Client: My target is the bacterial large ribosomal subunit protein uL29. The site is a mostly helical surface mixing charged and hydrophobic side chains.

Target: MKKSQRKEIKEKTFEELQADGRNLRQELLHLRLQQASAQLEKSARLNTLRRDIARIETRLSQIRISKAAAPAQTAG

Starting nanobody: EVQLVESGGGLVQTGDSLRLSCAASGSSVNYWSMAWFRQAPGKQRELVARVSSSGSTNYADFAKVRFTISRDTAKQTVYLQMSSLRPEDTAVYYCAVEQFLTSYWGQGTQVTVSS

The two are predicted to dock like this:
Amino acid sequence: MKKSQRKEIKEKTFEELQADGRNLRQELLHLRLQQASAQLEKSARLNTLRRDIARIETRLSQIRISKAAAPAQTAG
Amino acid sequence: EVQLVESGGGLVQTGDSLRLSCAASGSSVNYWSMAWFRQAPGKQRELVARVSSSGSTNYADFAKVRFTISRDTAKQTVYLQMSSLRPEDTAVYYCAVEQFLTSYWGQGTQVTVSS
């Protein structure tokens, strides 16, 4: 992953990352259905999707940890 | 892994209409925004219009009245209907797919509007 891509991920909001993750997962499901029906021979996009989903999940986890450390949260 | 092929450009006169097409091949683009940009000689590339995967549209101010973006998900194709063309619309028009962290671009199609 390029340095500019790492910077772009860090600049995305929690909500933007959630939307991107949903879109990535929808595309992954579509490609897996095509692969299961022998309509798709290329697998490079599948690998990119899996990696990008993992990058998003890592970043979402980092944001949640950062928010949980904030002293201003109210006890529920 | 996405290839984009623009078509429909050409030389037209002021007041004419043109319809640009951009067909996507390779991976599915239906889950991502598609957009038209343009670049006139000596100017920066600028957004013309964007359409989201859900069909929501966004236009630059200069395009709001005269241009319409649409997409056909079955054909993986985005269109730009341009009406009331003016000489200042002369540019190379580029199609884009805005995937996560990566945008794919076509080679562009020339639109020239003579007075």

Consultant: Every structure and binding outcome here is predicted rather than measured. Numbering runs sequentially along each chain, not by an antibody scheme. The nanobody meets the target through its CDR1 and CDR3 loops, and each trial makes replacements in the best binder so far, the current lead.

Client: What about isoleucine in place of Phe100?

Consultant: This CDR3 ring rests against the target's Ile9, Lys12, Asp20, Leu24, Asp52 and Ile56. Predicted affinity decreases, and no reliable binding arrangement emerges. Isoleucine is also hydrophobic, but probably cannot cover the same patch.

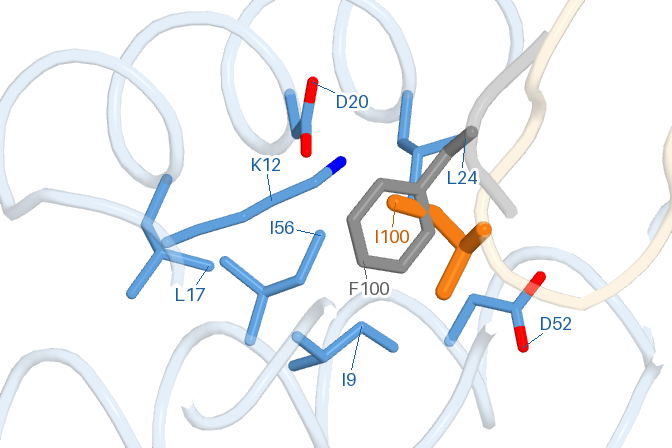
Isoleucine (orange) in place of Phe100 (gray), with target residues including Ile9, Leu24 and Ile56 in blue. Here and below, any dashes link polar atoms that lie close in one sampled model; the discussion ignores those that don't recur across predictions.

Client: And asparagine in place of Leu101?

Consultant: Leu101, also in CDR3, lies against the target's Gln5, Glu8 and Ile9. The variant ranks lower, and its placement is uncertain. A polar amide may be a poor partner for the target's hydrophobic Ile9.

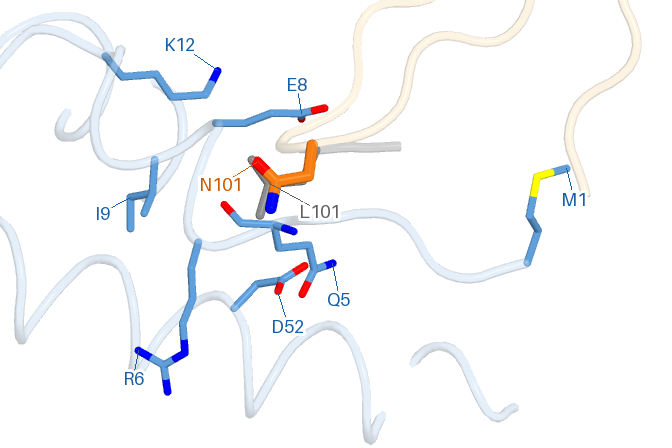
Asparagine in place of Leu101, with target Gln5, Glu8 and Ile9.

Client: Suppose threonine goes in place of Ser28, phenylalanine in place of Leu101 and isoleucine in place of Thr102?

Consultant: Ser28, in CDR1, grazes target Glu27 and His30; Leu101 covers the target's Ile9 patch, and Thr102 brushes target Gln5. This is a predicted loss, without dependable new contacts. Added bulk may crowd the interface, though no single replacement can be blamed.

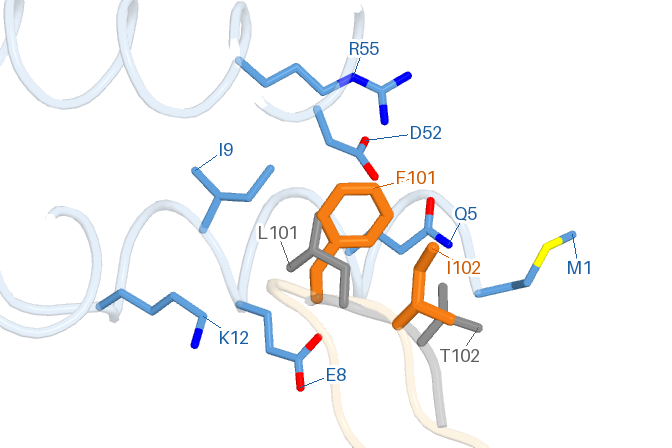
Phenylalanine and isoleucine in place of Leu101 and Thr102, with target Gln5, Glu8 and Ile9.

Client: How does lysine in place of Phe100 fare?

Consultant: The ring touches target Asp20 and Asp52 as well as hydrophobic residues. Lysine makes a poorer predicted binder, with no settled docking. Any attraction to those acids apparently fails to repay the loss of the ring's packing.

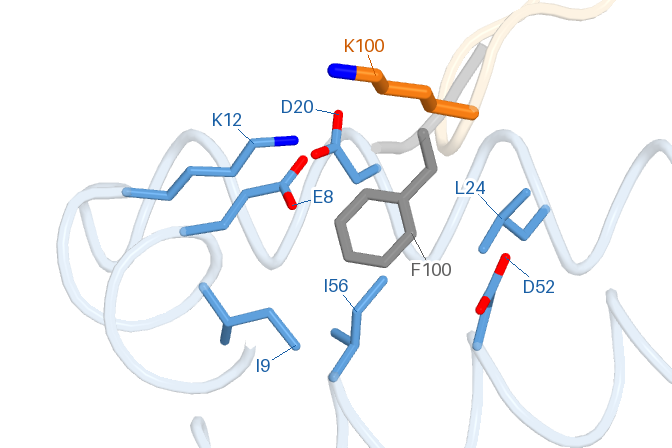
Lysine in place of Phe100, with target Asp20, Leu24 and Asp52.

Client: What about asparagine in place of Ser28, threonine in place of Tyr31 and tyrosine in place of Leu101?

Consultant: Tyr31, in CDR1, lies along target Gln26, Glu27 and His30. Ser28 skims that helix, and Leu101 meets target Gln5, Glu8 and Ile9. Predicted affinity decreases, and the new contacts are unclear. Removing one ring and adding another may upset the fit of both loops.

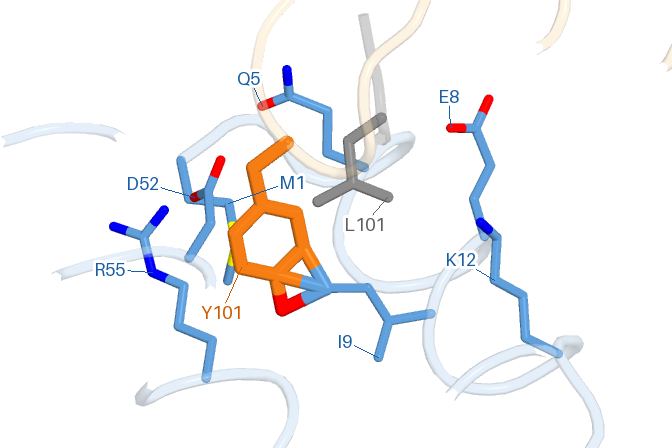
Tyrosine in place of Leu101, with target Gln5, Glu8 and Ile9.

Client: And valine in place of Ser28, leucine in place of Phe100 and isoleucine in place of Leu101?

Consultant: Ser28 makes only glancing contact, while Phe100 and Leu101 share the target's Ile9. The design ranks lower and cannot be placed with confidence. All the new side chains are hydrophobic, which suggests shape matters too.

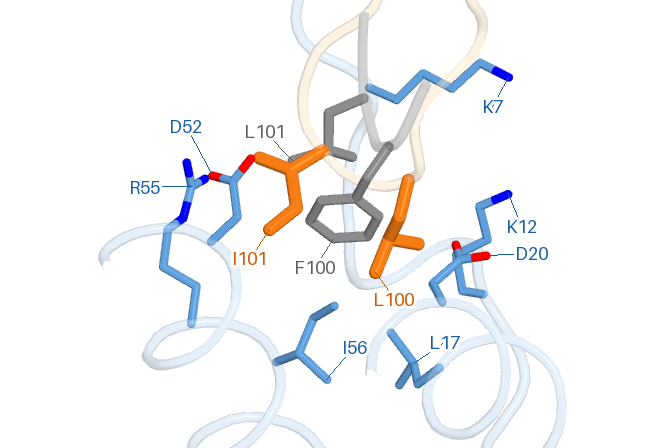
Leucine and isoleucine in place of Phe100 and Leu101, with target Asp20, Asp52 and Ile56.

Client: What does threonine in place of Leu101 do?

Consultant: Leucine reaches target Gln5, Glu8 and Ile9. Threonine brings a predicted loss, with no trustworthy complex. Like asparagine, it is smaller and more polar, so it probably offers too little nonpolar surface.

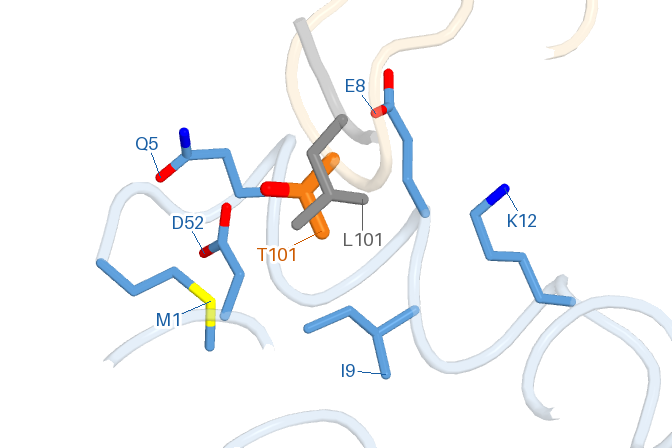
Threonine in place of Leu101, with target Gln5, Glu8 and Ile9.

Client: How about lysine in place of Ser27, leucine in place of Phe100 and threonine in place of Leu101?

Consultant: Ser27 touches target Arg45, and the CDR3 pair covers the area around target Ile9. This is a poorer predicted binder with uncertain geometry, so the starting design remains the current lead. Thr101 already ranks lower alone, and lysine might add repulsion from the target's arginine.

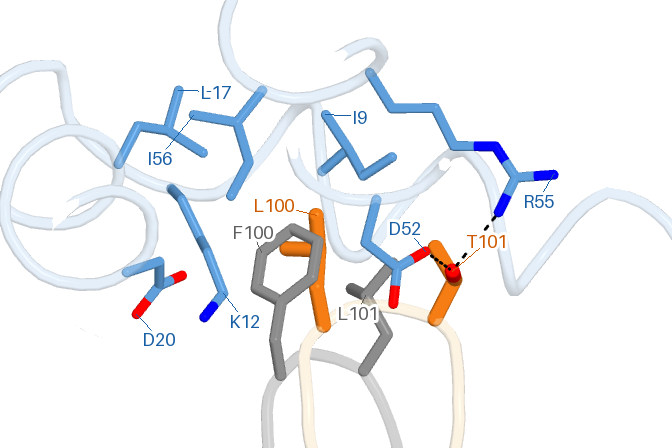
Leucine and threonine in place of Phe100 and Leu101, with target Ile9, Asp52 and Ile56.

Client: And serine in place of Thr102?

Consultant: Thr102 only brushes target Gln5. Predicted affinity increases, and Ser102 joins the current lead. Serine touches that glutamine just as lightly, while the backbone of binder Tyr31 gains a hydrogen bond to target Asn23. Dropping a methyl group may let the binder settle differently, but the local contacts do not explain the result.

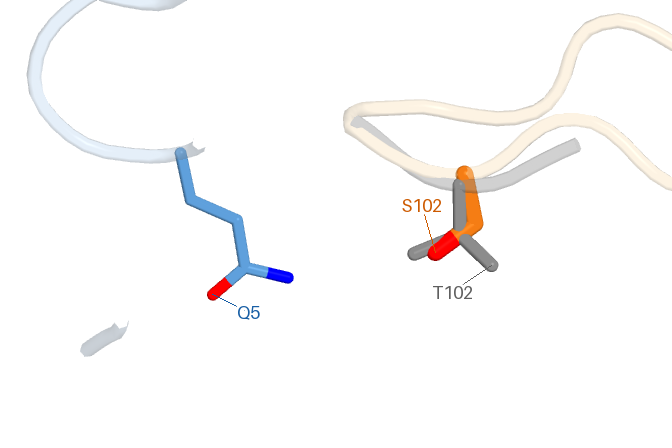
Serine in place of Thr102, with target Gln5.

Client: What happens with lysine in place of Glu98?

Consultant: Glu98, in CDR3, has no persistent target contact. Predicted affinity is essentially unchanged, so the replacement is not kept. Lys98 forms a salt bridge with target Glu8, but binder Leu101 loses its contact with target Ile9. The effects may cancel.

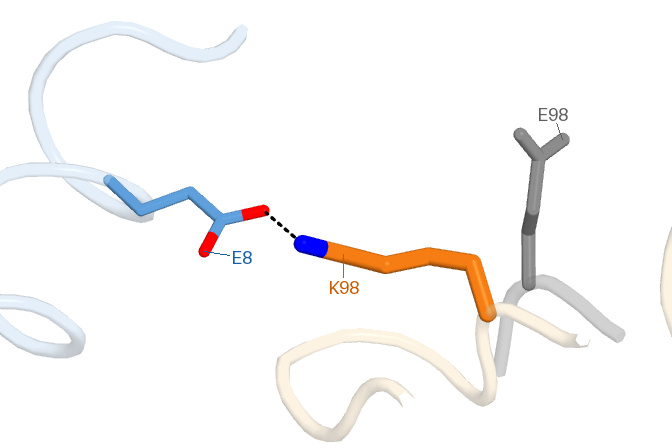
Lysine in place of Glu98, with target Glu8.

Client: Suppose threonine goes in place of Ser52, tyrosine in place of Asn58 and lysine in place of Glu98?

Consultant: None of the old residues consistently touches the target; Ser52 and Asn58 sit in CDR2. The result is a large predicted gain, and all three replacements enter the current lead.

Lys98 pairs with target Glu8, this time without costing Leu101 its packing. Binder Ser27 gains a backbone hydrogen bond to target His30, and Ser28 now packs against and hydrogen-bonds to target Glu27. Meanwhile, binder Trp32 leaves target Asn23 and Leu24, and binder Gln99 loses its hydrogen bond to target Arg45.

Thr52 and Tyr58 make no lasting contact, so they may act indirectly on loop shape. Since Lys98 alone changes the ranking little, the credit belongs to the combination.

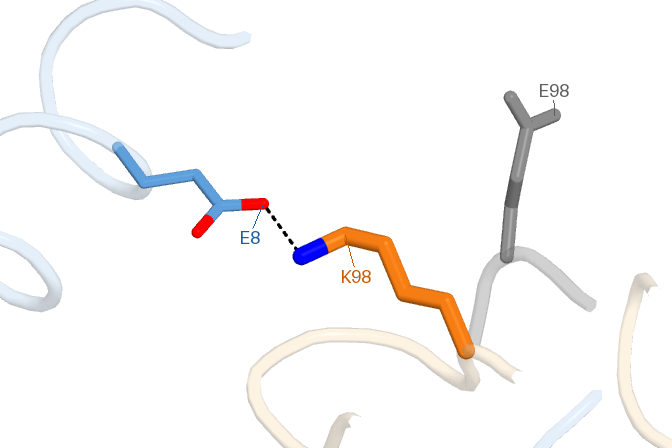
Lysine in place of Glu98, with target Glu8.

Client: What about phenylalanine in place of Tyr31, tyrosine in place of Phe100 and phenylalanine in place of Leu101?

Consultant: Tyr31 rests on target Gln26, Glu27 and His30, while Phe100 and Leu101 meet around target Ile9. Predicted affinity decreases sharply, leaving no credible arrangement. These changes look modest, but together they may disturb closely fitted surfaces on both loops.

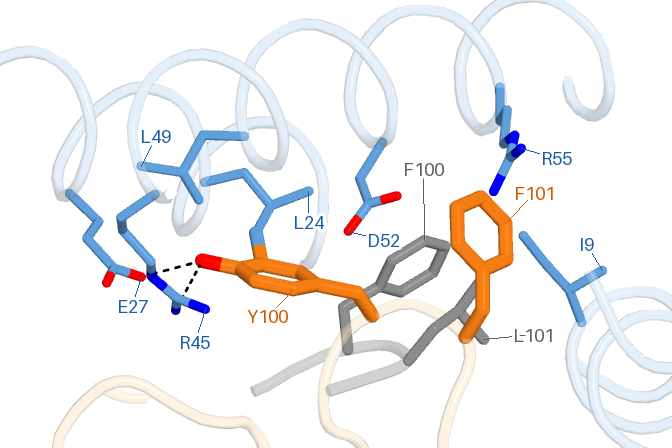
Tyrosine and phenylalanine in place of Phe100 and Leu101, with target Ile9, Leu24 and Asp52.

Client: And leucine in place of Tyr31?

Consultant: Tyrosine spans target Gln26, Glu27 and His30. The variant ranks far lower. Leucine touches the same residues, so the contacts alone do not explain it. A broad, flat side chain with a polar tip may suit this polar stretch of helix better.

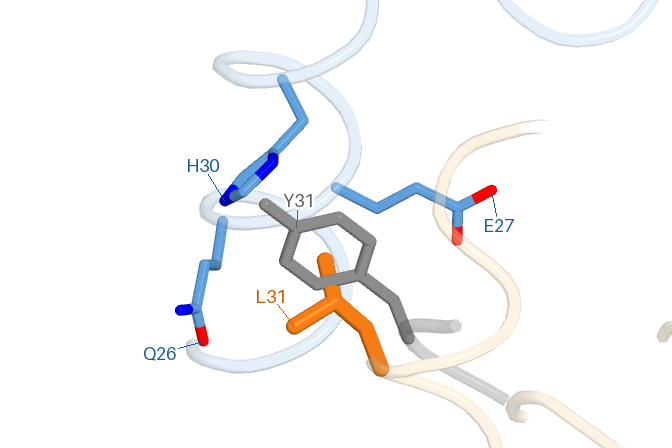
Leucine in place of Tyr31, with target Gln26, Glu27 and His30.

Client: How about tyrosine in place of Ser28, arginine in place of Gln99 and lysine in place of Ser103?

Consultant: In the current lead, Ser28 and Gln99 both hydrogen-bond to target Glu27, and touch target Leu31 and Leu24 respectively. Ser103 has no regular partner. This trial gives a large predicted loss.

Tyr28 leans on target Glu27 and His30 without serine's hydrogen bond. Arg99 makes a salt bridge to target Glu27 but sits near the target's positive Arg45, and Lys103 stays unengaged. Binder Tyr31 trades target Glu27 and His30 for contact with Asn23 and a hydrogen bond to Gln26. Binder Trp32 reaches target Asp20, and Ser27 loses its backbone bond. A displaced CDR1 and charge repulsion plausibly outweigh the new contacts.

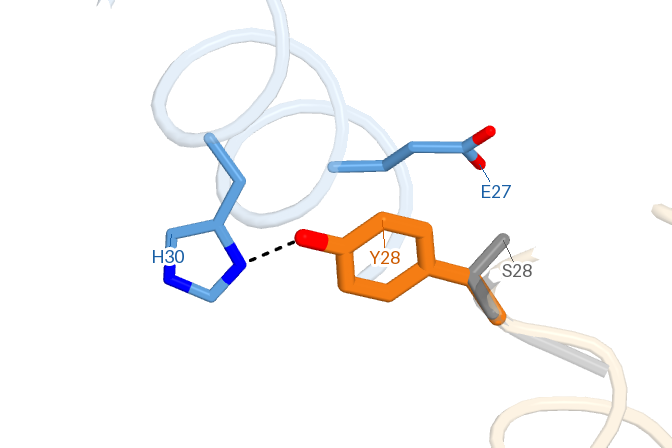
Tyrosine in place of Ser28, with the old binder overlaid on the new pose, beside target Glu27 and His30.

Client: What of threonine in place of Ser28, with phenylalanine in place of both Tyr31 and Leu101?

Consultant: Ser28 and Tyr31 sit around target Glu27, and Leu101 meets target Gln5, Glu8 and Ile9. This is a far poorer predicted binder. Thr28 keeps serine's contacts and adds target His30, Phe31 keeps tyrosine's partners, and Phe101 misses target Ile9. That lost packing or the missing tyrosine hydroxyl could be responsible, but the trial isolates neither.

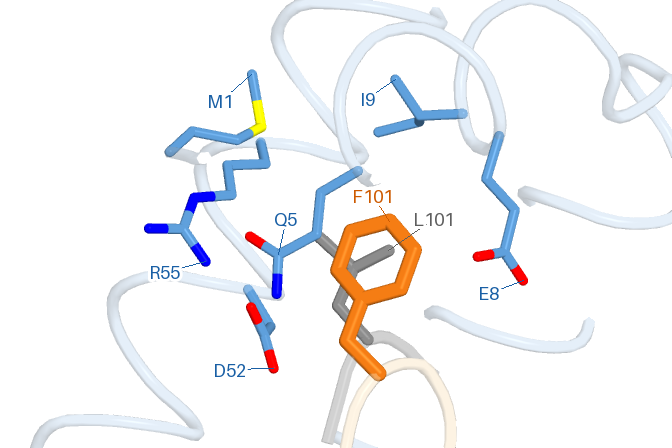
Phenylalanine in place of Leu101, with target Gln5, Glu8 and Ile9.

Client: And tryptophan in place of Ser28, histidine in place of Trp32 and phenylalanine in place of Leu101?

Consultant: Ser28 and Trp32 hydrogen-bond to target Glu27, Trp32 also lies against target Arg45, and Leu101 covers target Ile9. Predicted affinity decreases greatly, and the binder's position is unresolved. Crowding and disrupted hydrogen bonds are possible causes.

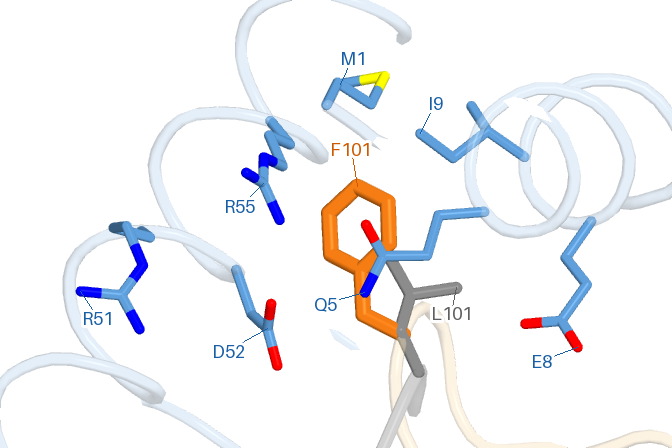
Phenylalanine in place of Leu101, with target Gln5, Glu8 and Ile9.

Client: Which design is best overall?

Consultant: The one with threonine in place of Ser52, tyrosine in place of Asn58, lysine in place of Glu98 and serine in place of Thr102. It ranks far higher than the start, and its interface is predicted with moderate confidence.

Final design: EVQLVESGGGLVQTGDSLRLSCAASGSSVNYWSMAWFRQAPGKQRELVARVTSSGSTYYADFAKVRFTISRDTAKQTVYLQMSSLRPEDTAVYYCAVKQFLSSYWGQGTQVTVSS

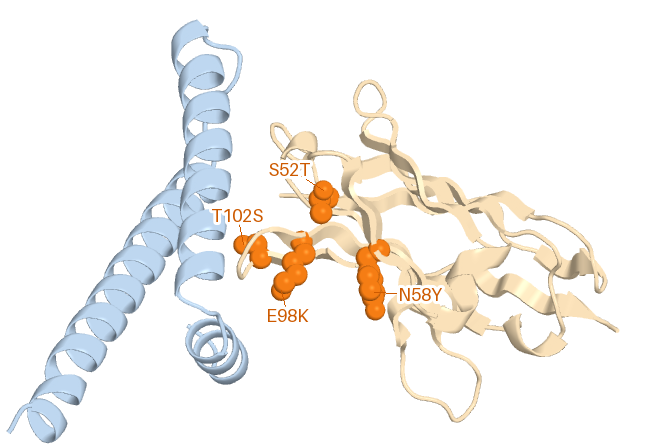
The final complex, with the target pale blue, the binder pale orange and side chains that differ from the start as orange spheres.

Client: So what does this target want from a binder?

Consultant: The predictions favor a hydrophobic CDR3 anchor: the ring of Phe100 against target Ile9, Leu24 and Ile56, with Leu101 beside it. They also favor aromatic Tyr31 along target Gln26, Glu27 and His30, and hydrogen-bond donors around that glutamate, supplied by small Ser28, Trp32 and Gln99.

Small, polar Ser102 ends up hydrogen-bonded to target Arg45. Positive Lys98 pairs with target Glu8, though its predicted gain appears only alongside Thr52 and Tyr58.

The predictions disfavor isoleucine or lysine at binder position 100, small polar residues at 101 and leucine at 31. Aromatics at 28 or 101 and arginine at 99 also look unfavorable, but that evidence comes only from combined replacements.